# Reshaping a helical minibinder against a SmpA/OmlA family protein

The target is a SmpA/OmlA family protein from Bradyrhizobium erythrophlei, and the sequence used may be a single domain of it.

Target sequence: MVLACVPGNARATCGVTRASYAALQMLMAYSDVVKTLGCEGEHIFDRKDDPSMVSYEYMWDGAAPRSSVSLVFGNGKLMSMSQYNLD

Starting binder, a 92-residue minibinder: QSIKSKIFSFKEGGIPVKKTGEELLKYIQEKAEEYAKRLTSEKGLSEEERERRKRIIKHIKDRIDSLKKNIKNNKAEEFAEQSYNLLLLLAQ

Predicted structure:
């Protein structure tokens, strides 16, 4: 028996659903996104396209097979949202 | 008009580029292979960093799968947005 908790436990696994993705709003802070999605994202890289704005891209697994979400934060706030294969 | 034959216009390094959807998907697949090789060829990485990079490569494969599904389902706007965002990542 694994130590996994009920589905949606932020410690064990996280699968972003279309519903949780739809609950995201532009300009949310990263911490608020984590609360909404139920888990931390995977930091990919820092975007430095614009020297006046430091940007970070994070990815989450989606609940559906081969699905994911990509979120970009500029100056600590959600600036871009993309989803791939969400149900 | 199918996405495979539709022309997608964008800028790459400030230079105008036009590709059909089929050409764009193939280009992305090539860039993803190059990126994955860069991510996995570095020596001296911790086990944690190696696992993180494997997860990133998996996410890129999932994004490419989404592009293929959008071609099949004729979702041109979603295909274009996903393609452009992925190319930005792969240019790292």
């Amino acid at each position: 028996m694994v130590l996994a908790c009920v589905p949606g436990n932020a410690r064990a696994t996280c699968g972003v659903t279309r519903a949780s993705y739809a609950a995201l709003q532009m300009l949310m802070a990263y911490s608020d996104v984590v609360k909404t999605l139920g888990c931390e994202g995977e930091h990919i890289f820092d975007r430095k396209d614009d020297p006046s704005m430091v940007s970070y891209e994070y990815m989450w697994d989606g609940a559906a097979p081969r699905s994911s979400v990509s979120l970009v934060f500029g100056n600590g706030k959600l600036m871009s949202m993309s989803q791939y294969n969400l149900d | 008009q199918s996405i495979k034959s539709k022309i997608f216009s964008f800028k790459e390094g400030g230079i105008p580029v036009k590709k059909t959807g089929e050409e764009l998907l193939k280009y992305i697949q090539e860039k993803a292979e190059e990126y994955a090789k860069r991510l996995t060829s570095e020596k001296g990485l911790s086990e944690e960093e190696r696992e993180r990079r494997k997860r990133i490569i998996k996410h890129i494969k999932d994004r490419i799968d989404s592009l293929k599904k959008n071609i099949k389902n004729n979702k041109a706007e979603e295909f274009a947005e996903q393609s452009y965002n992925l190319l930005l990542l792969l240019a790292q």

Every structure and every binding outcome below is a computational prediction; nothing was measured in an experiment.

## 1. R55Y/R63L

This variant changed two arginines on the binder's helix 2. In the starting design, R55 formed a salt bridge with target E42, while R63 formed one with target E57 and also lay against target M59 and Y84. Tyrosine and leucine carry no charge, so both substitutions removed a positive group facing an acidic residue.

R55Y/R63L was worth a look, because it greatly impaired predicted binding to the target. The model placed neither new side chain with confidence, so no replacement contacts can be described. Losing two charge pairs is a plausible reason, but the pair cannot show which substitution mattered more. The starting design remained the running best.

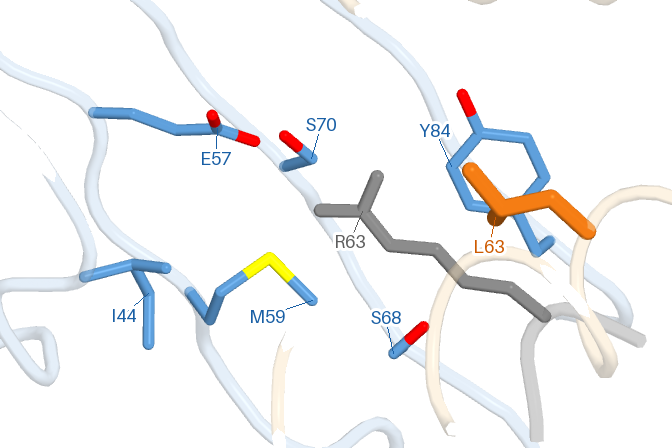
Close-up of R63L, with the old side chain in gray, the new one in orange and target residues, including E57, M59 and Y84, in blue. Dashes in these pictures mark polar contacts in a single prediction; the discussion ignores those that don't recur across predictions.

## 2. R52M/R63S

Here R63 became serine, and R52, one helical turn before R55, became methionine. R52 had lain against target E42 and hydrogen-bonded through its side chain to the backbone of target H43. R63 had its salt bridge with E57 and its contacts with M59 and Y84.

Note on R52M/R63S: predicted binding went down by a wide margin. The modelled interface was too uncertain to read new contacts from it. Methionine cannot replace arginine's charge or its hydrogen bonding, which may have contributed, though the effect of serine at 63 is not separated here. The starting design was kept.

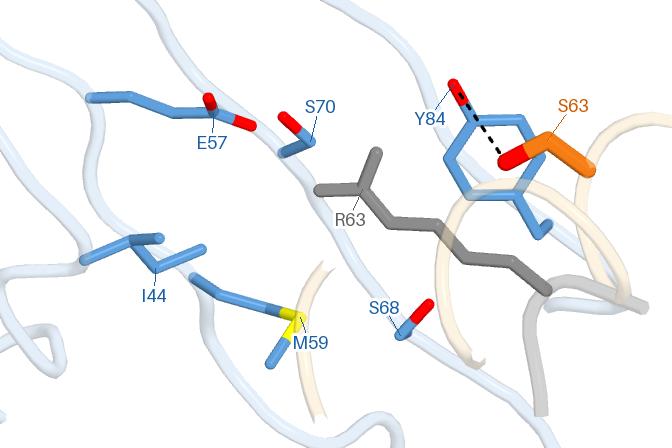
Close-up of R63S, with target residues including E57, M59 and Y84.

## 3. E51K

E51 sits on helix 2 beside R52, but it had no lasting contact with the target. The substitution to lysine reversed its charge.

After E51K, the binder was predicted to hold on to the target about as tightly as the running best did. K51 made no lasting target contact either. Elsewhere, R52 no longer lay against E42, and R63 no longer lay against M59, yet the prediction hardly responded. The likely reason for the small effect is that position 51 is not itself part of the interface. The starting design stayed in place.

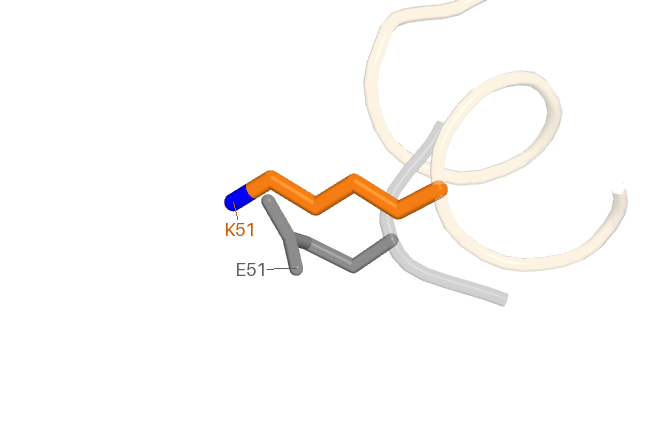
Close-up of E51K, where no target residue is close enough to be drawn.

## 4. K61A/Q82L

K61, on helix 2, had no lasting target contact. Q82, on helix 3, hydrogen-bonded through its side chain to the backbone of target Q83 and lay against target Y84. The variant shortened the first to alanine and made the second a nonpolar leucine.

K61A/Q82L was worth a look, because it impaired predicted binding to the target. Neither new residue had a reliably modelled position. Leucine's side chain cannot form the hydrogen bond that glutamine made, which offers a reasonable explanation, but K61A came with it and its share is unknown. The running best was unchanged.

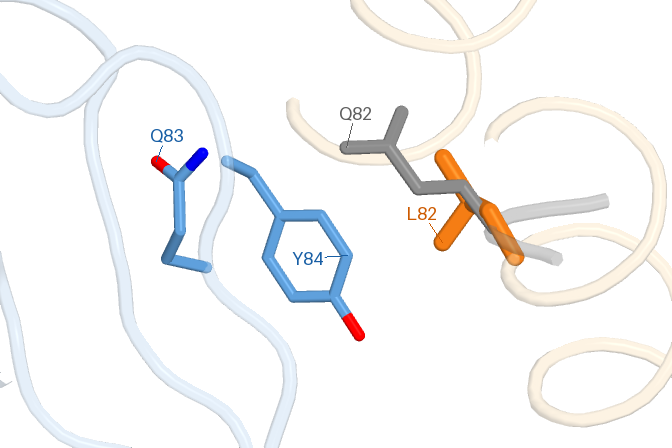
Close-up of Q82L, with target residues Q83 and Y84.

## 5. K69E/E81P

K69, near the end of helix 2, only grazed target N85. E81, on helix 3, came lightly against target M81 and S82. This variant reversed the charge at 69 and put proline at 81.

Note on K69E/E81P: predicted binding stayed put. E69 had no lasting contact with the target, and P81 kept just a light touch on S82. Since the original contacts were slight, there was probably little to lose at either position. The starting design carried on as the running best.

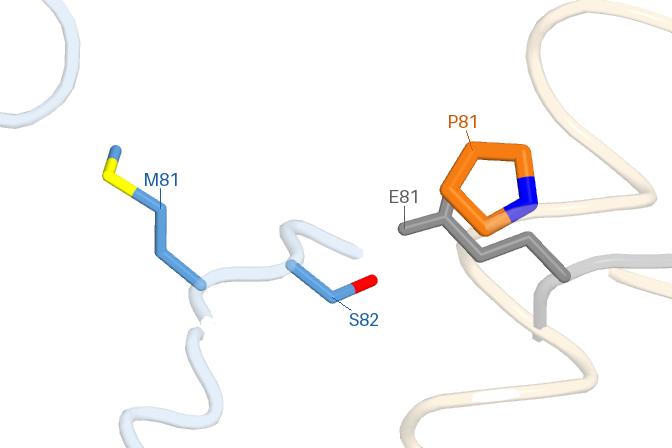
Close-up of E81P, with target residues M81 and S82.

## 6. E81T

Position 81 on helix 3 now changed alone, from glutamate to threonine, which is smaller and uncharged. The glutamate's only target contacts were the light ones with M81 and S82.

After E81T, the binder was predicted to hold on to the target about as tightly as the running best did. T81 had no lasting target contact. The glutamate's charge therefore seems to matter little to the modelled interface, in keeping with how lightly it touched the target. The substitution was not carried forward.

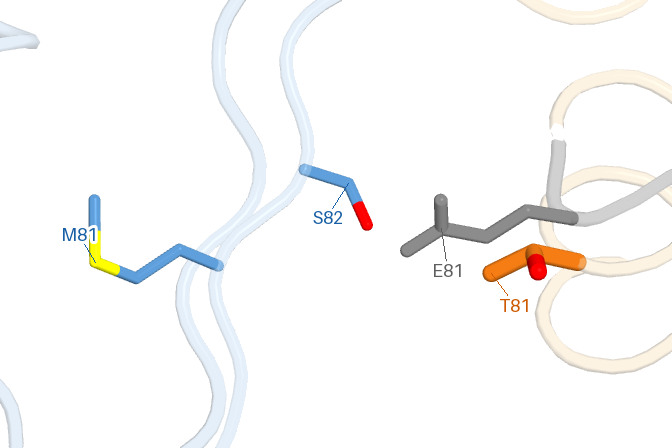
Close-up of E81T, with target residues M81 and S82.

## 7. L88N

L88 lies near the end of helix 3, where it made slight contact with target R47. Asparagine replaced this nonpolar side chain with a polar one.

L88N was worth a look, because it didn't noticeably move predicted binding to the target. N88 had no lasting target contact, and S66 on helix 2 lost its contact with target Y84. The light original contact at 88 probably explains why so little changed. The starting design remained the reference.

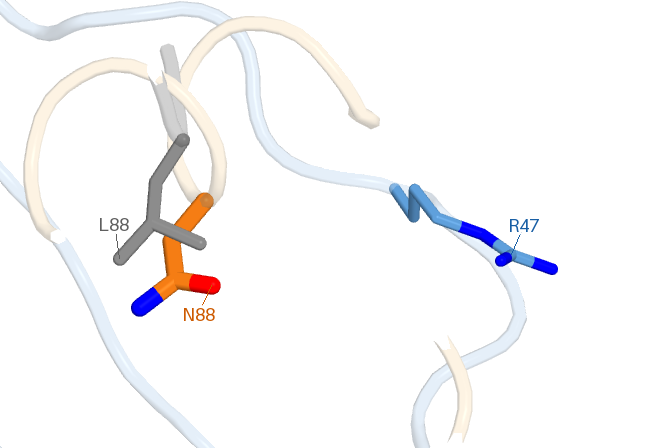
Close-up of L88N, with target residue R47.

## 8. L89Q

The next residue along helix 3, L89, brushed against target I44. Glutamine is similar in length to leucine but polar.

Note on L89Q: predicted binding went down. The new side chain had no dependable modelled position. A polar group may suit the neighborhood of I44 less well than leucine, although the original contact was so slight that it does not fully account for the loss. The starting design was retained.

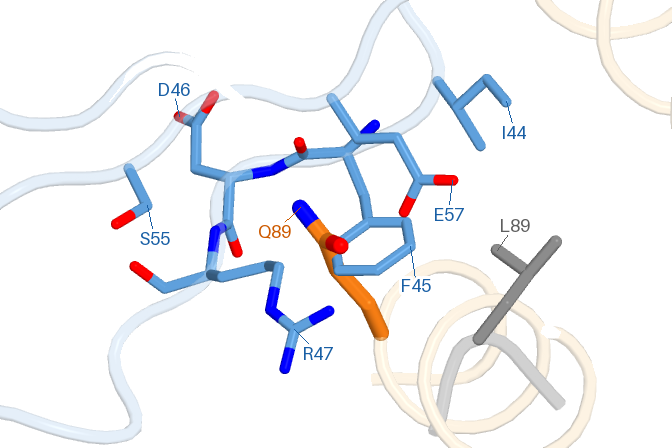
Close-up of L89Q, with the variant laid onto the running best's pose and target residues including I44, F45 and E57.

## 9. R55P

This variant changed R55 by itself. The arginine sat on helix 2 and formed the salt bridge with target E42. Proline is uncharged, and its ring makes it a poor fit within most helices.

After R55P, the binder was predicted to hold on to the target far more loosely than the running best did. No trustworthy contact could be assigned to P55. The loss of positive charge opposite E42 and a disturbed helix are both likely contributors, and this substitution cannot tell them apart. The starting design stayed as the running best.

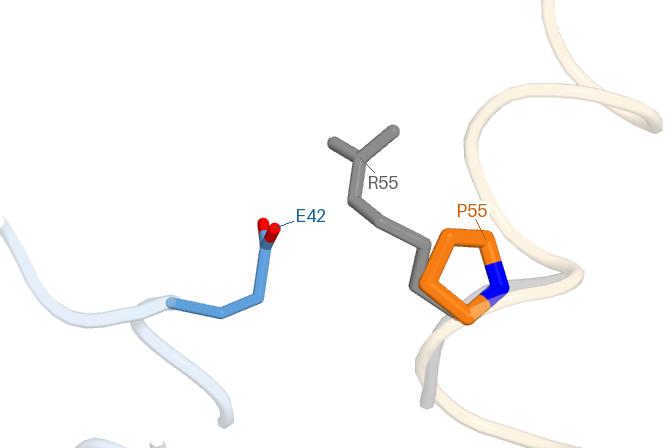
Close-up of R55P, with the variant laid onto the running best's pose and target residue E42.

## 10. L88V

Position 88 on helix 3 changed again, this time to valine, which is nonpolar like leucine but a little smaller. The leucine had only a slight contact with target R47.

L88V was worth a look, because it didn't appreciably move predicted binding to the target. V88 lay more firmly against R47, but that closer contact brought no clear gain. Contact with R47 therefore appears to count for little at this edge of the interface. The running best was unchanged.

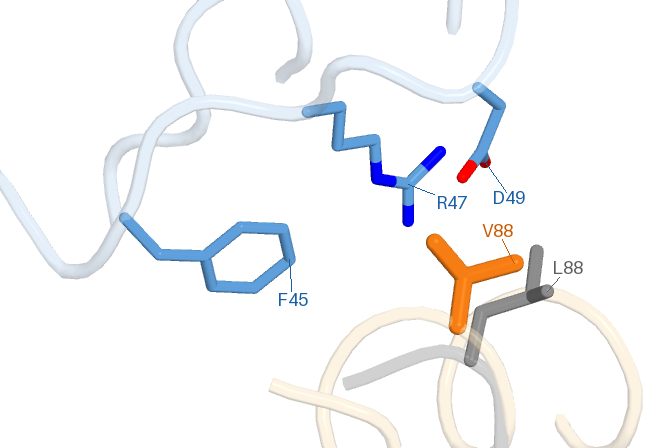
Close-up of L88V, with target residues F45, R47 and D49.

## 11. E81D

Aspartate at position 81 kept glutamate's negative charge on a shorter side chain. The original E81 had only light contact with target M81 and S82.

Note on E81D: predicted binding stayed put. D81 no longer had a lasting contact with the target. As the glutamate had contributed only light contacts, shortening it probably cost little. The starting design still stood as the running best.

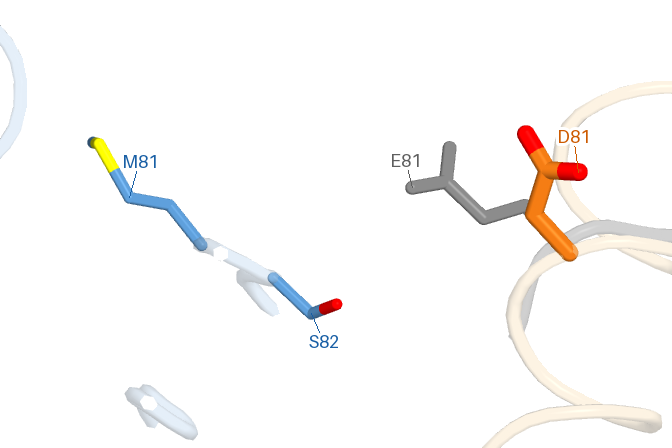
Close-up of E81D, with target residues M81 and S82.

## 12. R63A

R63 on helix 2 formed a salt bridge with target E57 and lay against target M59 and Y84. This variant replaced it, and nothing else, with alanine, a small and uncharged residue.

After R63A, the binder was predicted to hold on to the target far more tightly than the running best did. A63 kept contact with Y84 but gave up the salt bridge and the contact with M59. Nearby, binder H59 gained contact with target S68. A likely reason is that the smaller side chain relieved crowding, a benefit that outweighed the lost charge pair. The design with R63A became the running best.

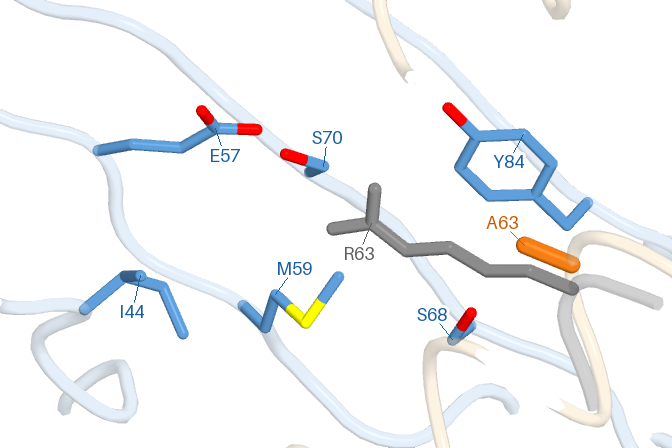
Close-up of R63A, with target residues including E57, M59, S68 and Y84.

## 13. R55L/I56L

Two neighbors on helix 2 changed together, now on the background containing A63. R55 paired with target E42, though it also sat near target R11, which has the same charge. I56 lay against target I44. Leucine removed the charge at 55 and changed the shape, but not the nonpolar character, at 56.

R55L/I56L was worth a look, because it greatly impaired predicted binding to the target. Neither leucine could be placed confidently. The lost salt bridge with E42 is a likely factor, but the contribution of I56L remains unresolved. The R63A design was kept.

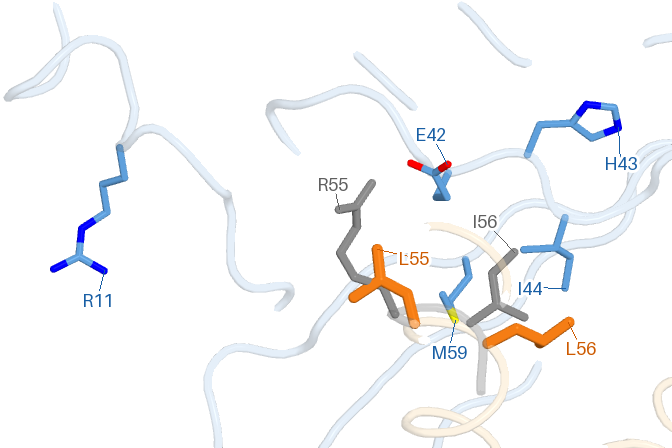
Close-up of R55L and I56L, with target residues including R11, E42 and I44.

## 14. N73E

N73, at the far end of helix 2, had no lasting contact with the target. The substitution gave it a negative charge.

Note on N73E: predicted binding stayed put. E73 also lacked a lasting target contact. Elsewhere, H59 lost its contact with S68, and D62 lost a hydrogen bond from its own backbone to target N85, without a clear effect on the prediction. Position 73 probably lies too far from the target for its charge to matter much. The R63A design remained the running best.

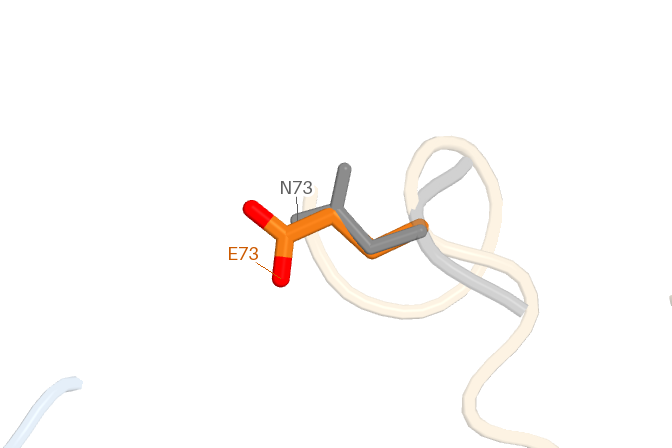
Close-up of N73E, where no target residue is close enough to be drawn.

## 15. F8K

F8 belongs to the binder's first strand and had no lasting target contact. Lysine replaced its aromatic ring with a flexible, positively charged chain.

After F8K, the binder was predicted to hold on to the target more loosely than the running best did. K8 made no lasting target contact, while binder N85 gained contact with target S82. The interface contacts do not explain the loss. One possibility is that the phenylalanine helps support the binder's own fold. F8K was not carried forward.

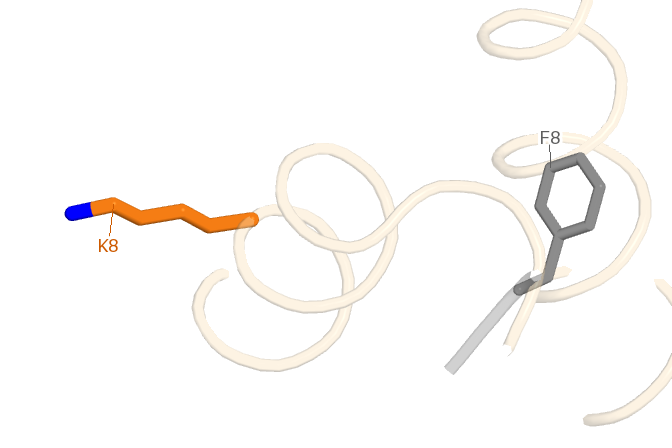
Close-up of F8K, with the old binder laid onto the new pose and no target residue close enough to be drawn.

## 16. A63H

Position 63 now held alanine, in contact with target Y84. Histidine is larger, aromatic and able to hydrogen-bond.

A63H was worth a look, because it greatly impaired predicted binding to the target. Yet H63 touched both M59 and Y84 and hydrogen-bonded to S68, while binder Y35 and L39 gained contact with target F45. Against those gains, D62 lost its salt bridge with target R66, and K69 came near R66, placing like charges together. The added bulk at 63 may have forced this less favorable arrangement. The alanine was retained.

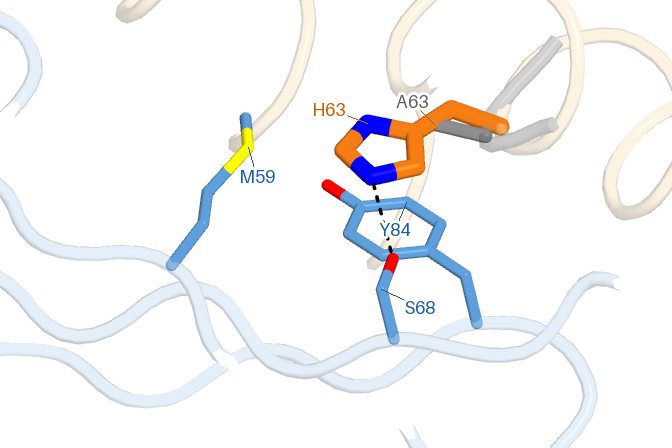
Close-up of A63H, with target residues M59, S68 and Y84.

## 17. K4L/D62N

K4, in a binder loop, had no lasting target contact. D62, on helix 2, formed a salt bridge with target R66, lay against it, and made a hydrogen bond from its backbone to target N85. Leucine at 4 and asparagine at 62 each removed a charge.

Note on K4L/D62N: predicted binding went up. L4 still had no lasting target contact. N62 stayed against R66 and hydrogen-bonded to S68 and, through its side chain, to the backbone of S67. R52 also gained a salt bridge with E42, and S66 gained contact with N85. The new polar contacts may compensate for the lost salt bridge, but the two substitutions were not separated. Both joined R63A in the new running best.

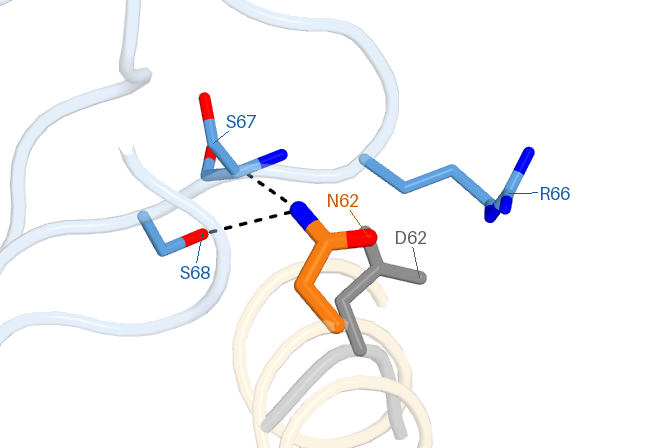
Close-up of D62N, with target residues R66, S67 and S68.

## 18. Y35F/R55E

Y35, on helix 1, brushed target I44, and R55 held its salt bridge with E42. Phenylalanine removed the tyrosine's hydroxyl group, while glutamate reversed the charge at 55.

After Y35F/R55E, the binder was predicted to hold on to the target far more loosely than the running best did. Neither new side chain had a confident placement. Glutamate facing E42 would set like charges against each other, a probable reason for the loss, though Y35F's share is unknown. The K4L/D62N/R63A design was left standing.

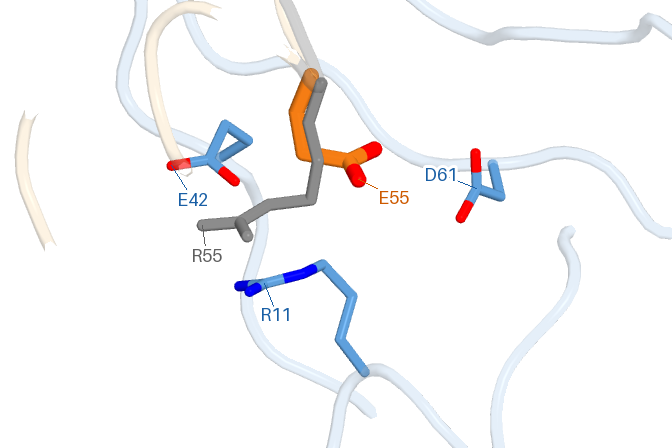
Close-up of R55E, with the variant laid onto the running best's pose and target residues R11, E42 and D61.

## The final design

The overall best carried K4L, D62N and R63A, and its predicted binding was far better than the starting design's.

Final binder: QSILSKIFSFKEGGIPVKKTGEELLKYIQEKAEEYAKRLTSEKGLSEEERERRKRIIKHIKNAIDSLKKNIKNNKAEEFAEQSYNLLLLLAQ

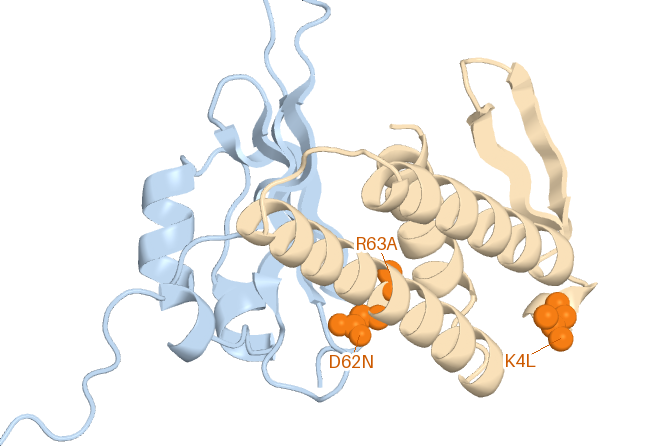
The whole final complex, with the target in pale blue, the binder in pale orange and the side chains that differ from the start as orange spheres.

## What this target wants from a binder

The predictions favor a helix 2 that presents positive charge to target E42. R55 is the best supported position: proline alone was far worse, and tyrosine, leucine and glutamate were far worse in combination with other changes. R52 also pairs with E42 in the final model, but its only replacement was tested alongside R63S.

Position 63 favors a small side chain beside Y84. Alanine was far better than arginine, and histidine was far worse than alanine despite making more contacts. Leucine and serine there remain unresolved. At 62, asparagine can reach R66, S67 and S68, although its benefit was not separated from K4L.

Around these positions, the final model keeps a nonpolar I56 against I44, K58 paired with D61, and D65 paired with R66. On helix 3, E78 and Q82 hydrogen-bond to Q83, and N85 to S82. These are sensible features to preserve, though none was tested alone. The predictions also favor keeping L89 nonpolar and leaving F8 in place.

Positions 51, 73, 81 and 88 tolerated the changes tried, so they offer freedom more than improvement. What to avoid is losing the positive charge at 55, putting bulk back at 63, and judging a design by its number of contacts alone.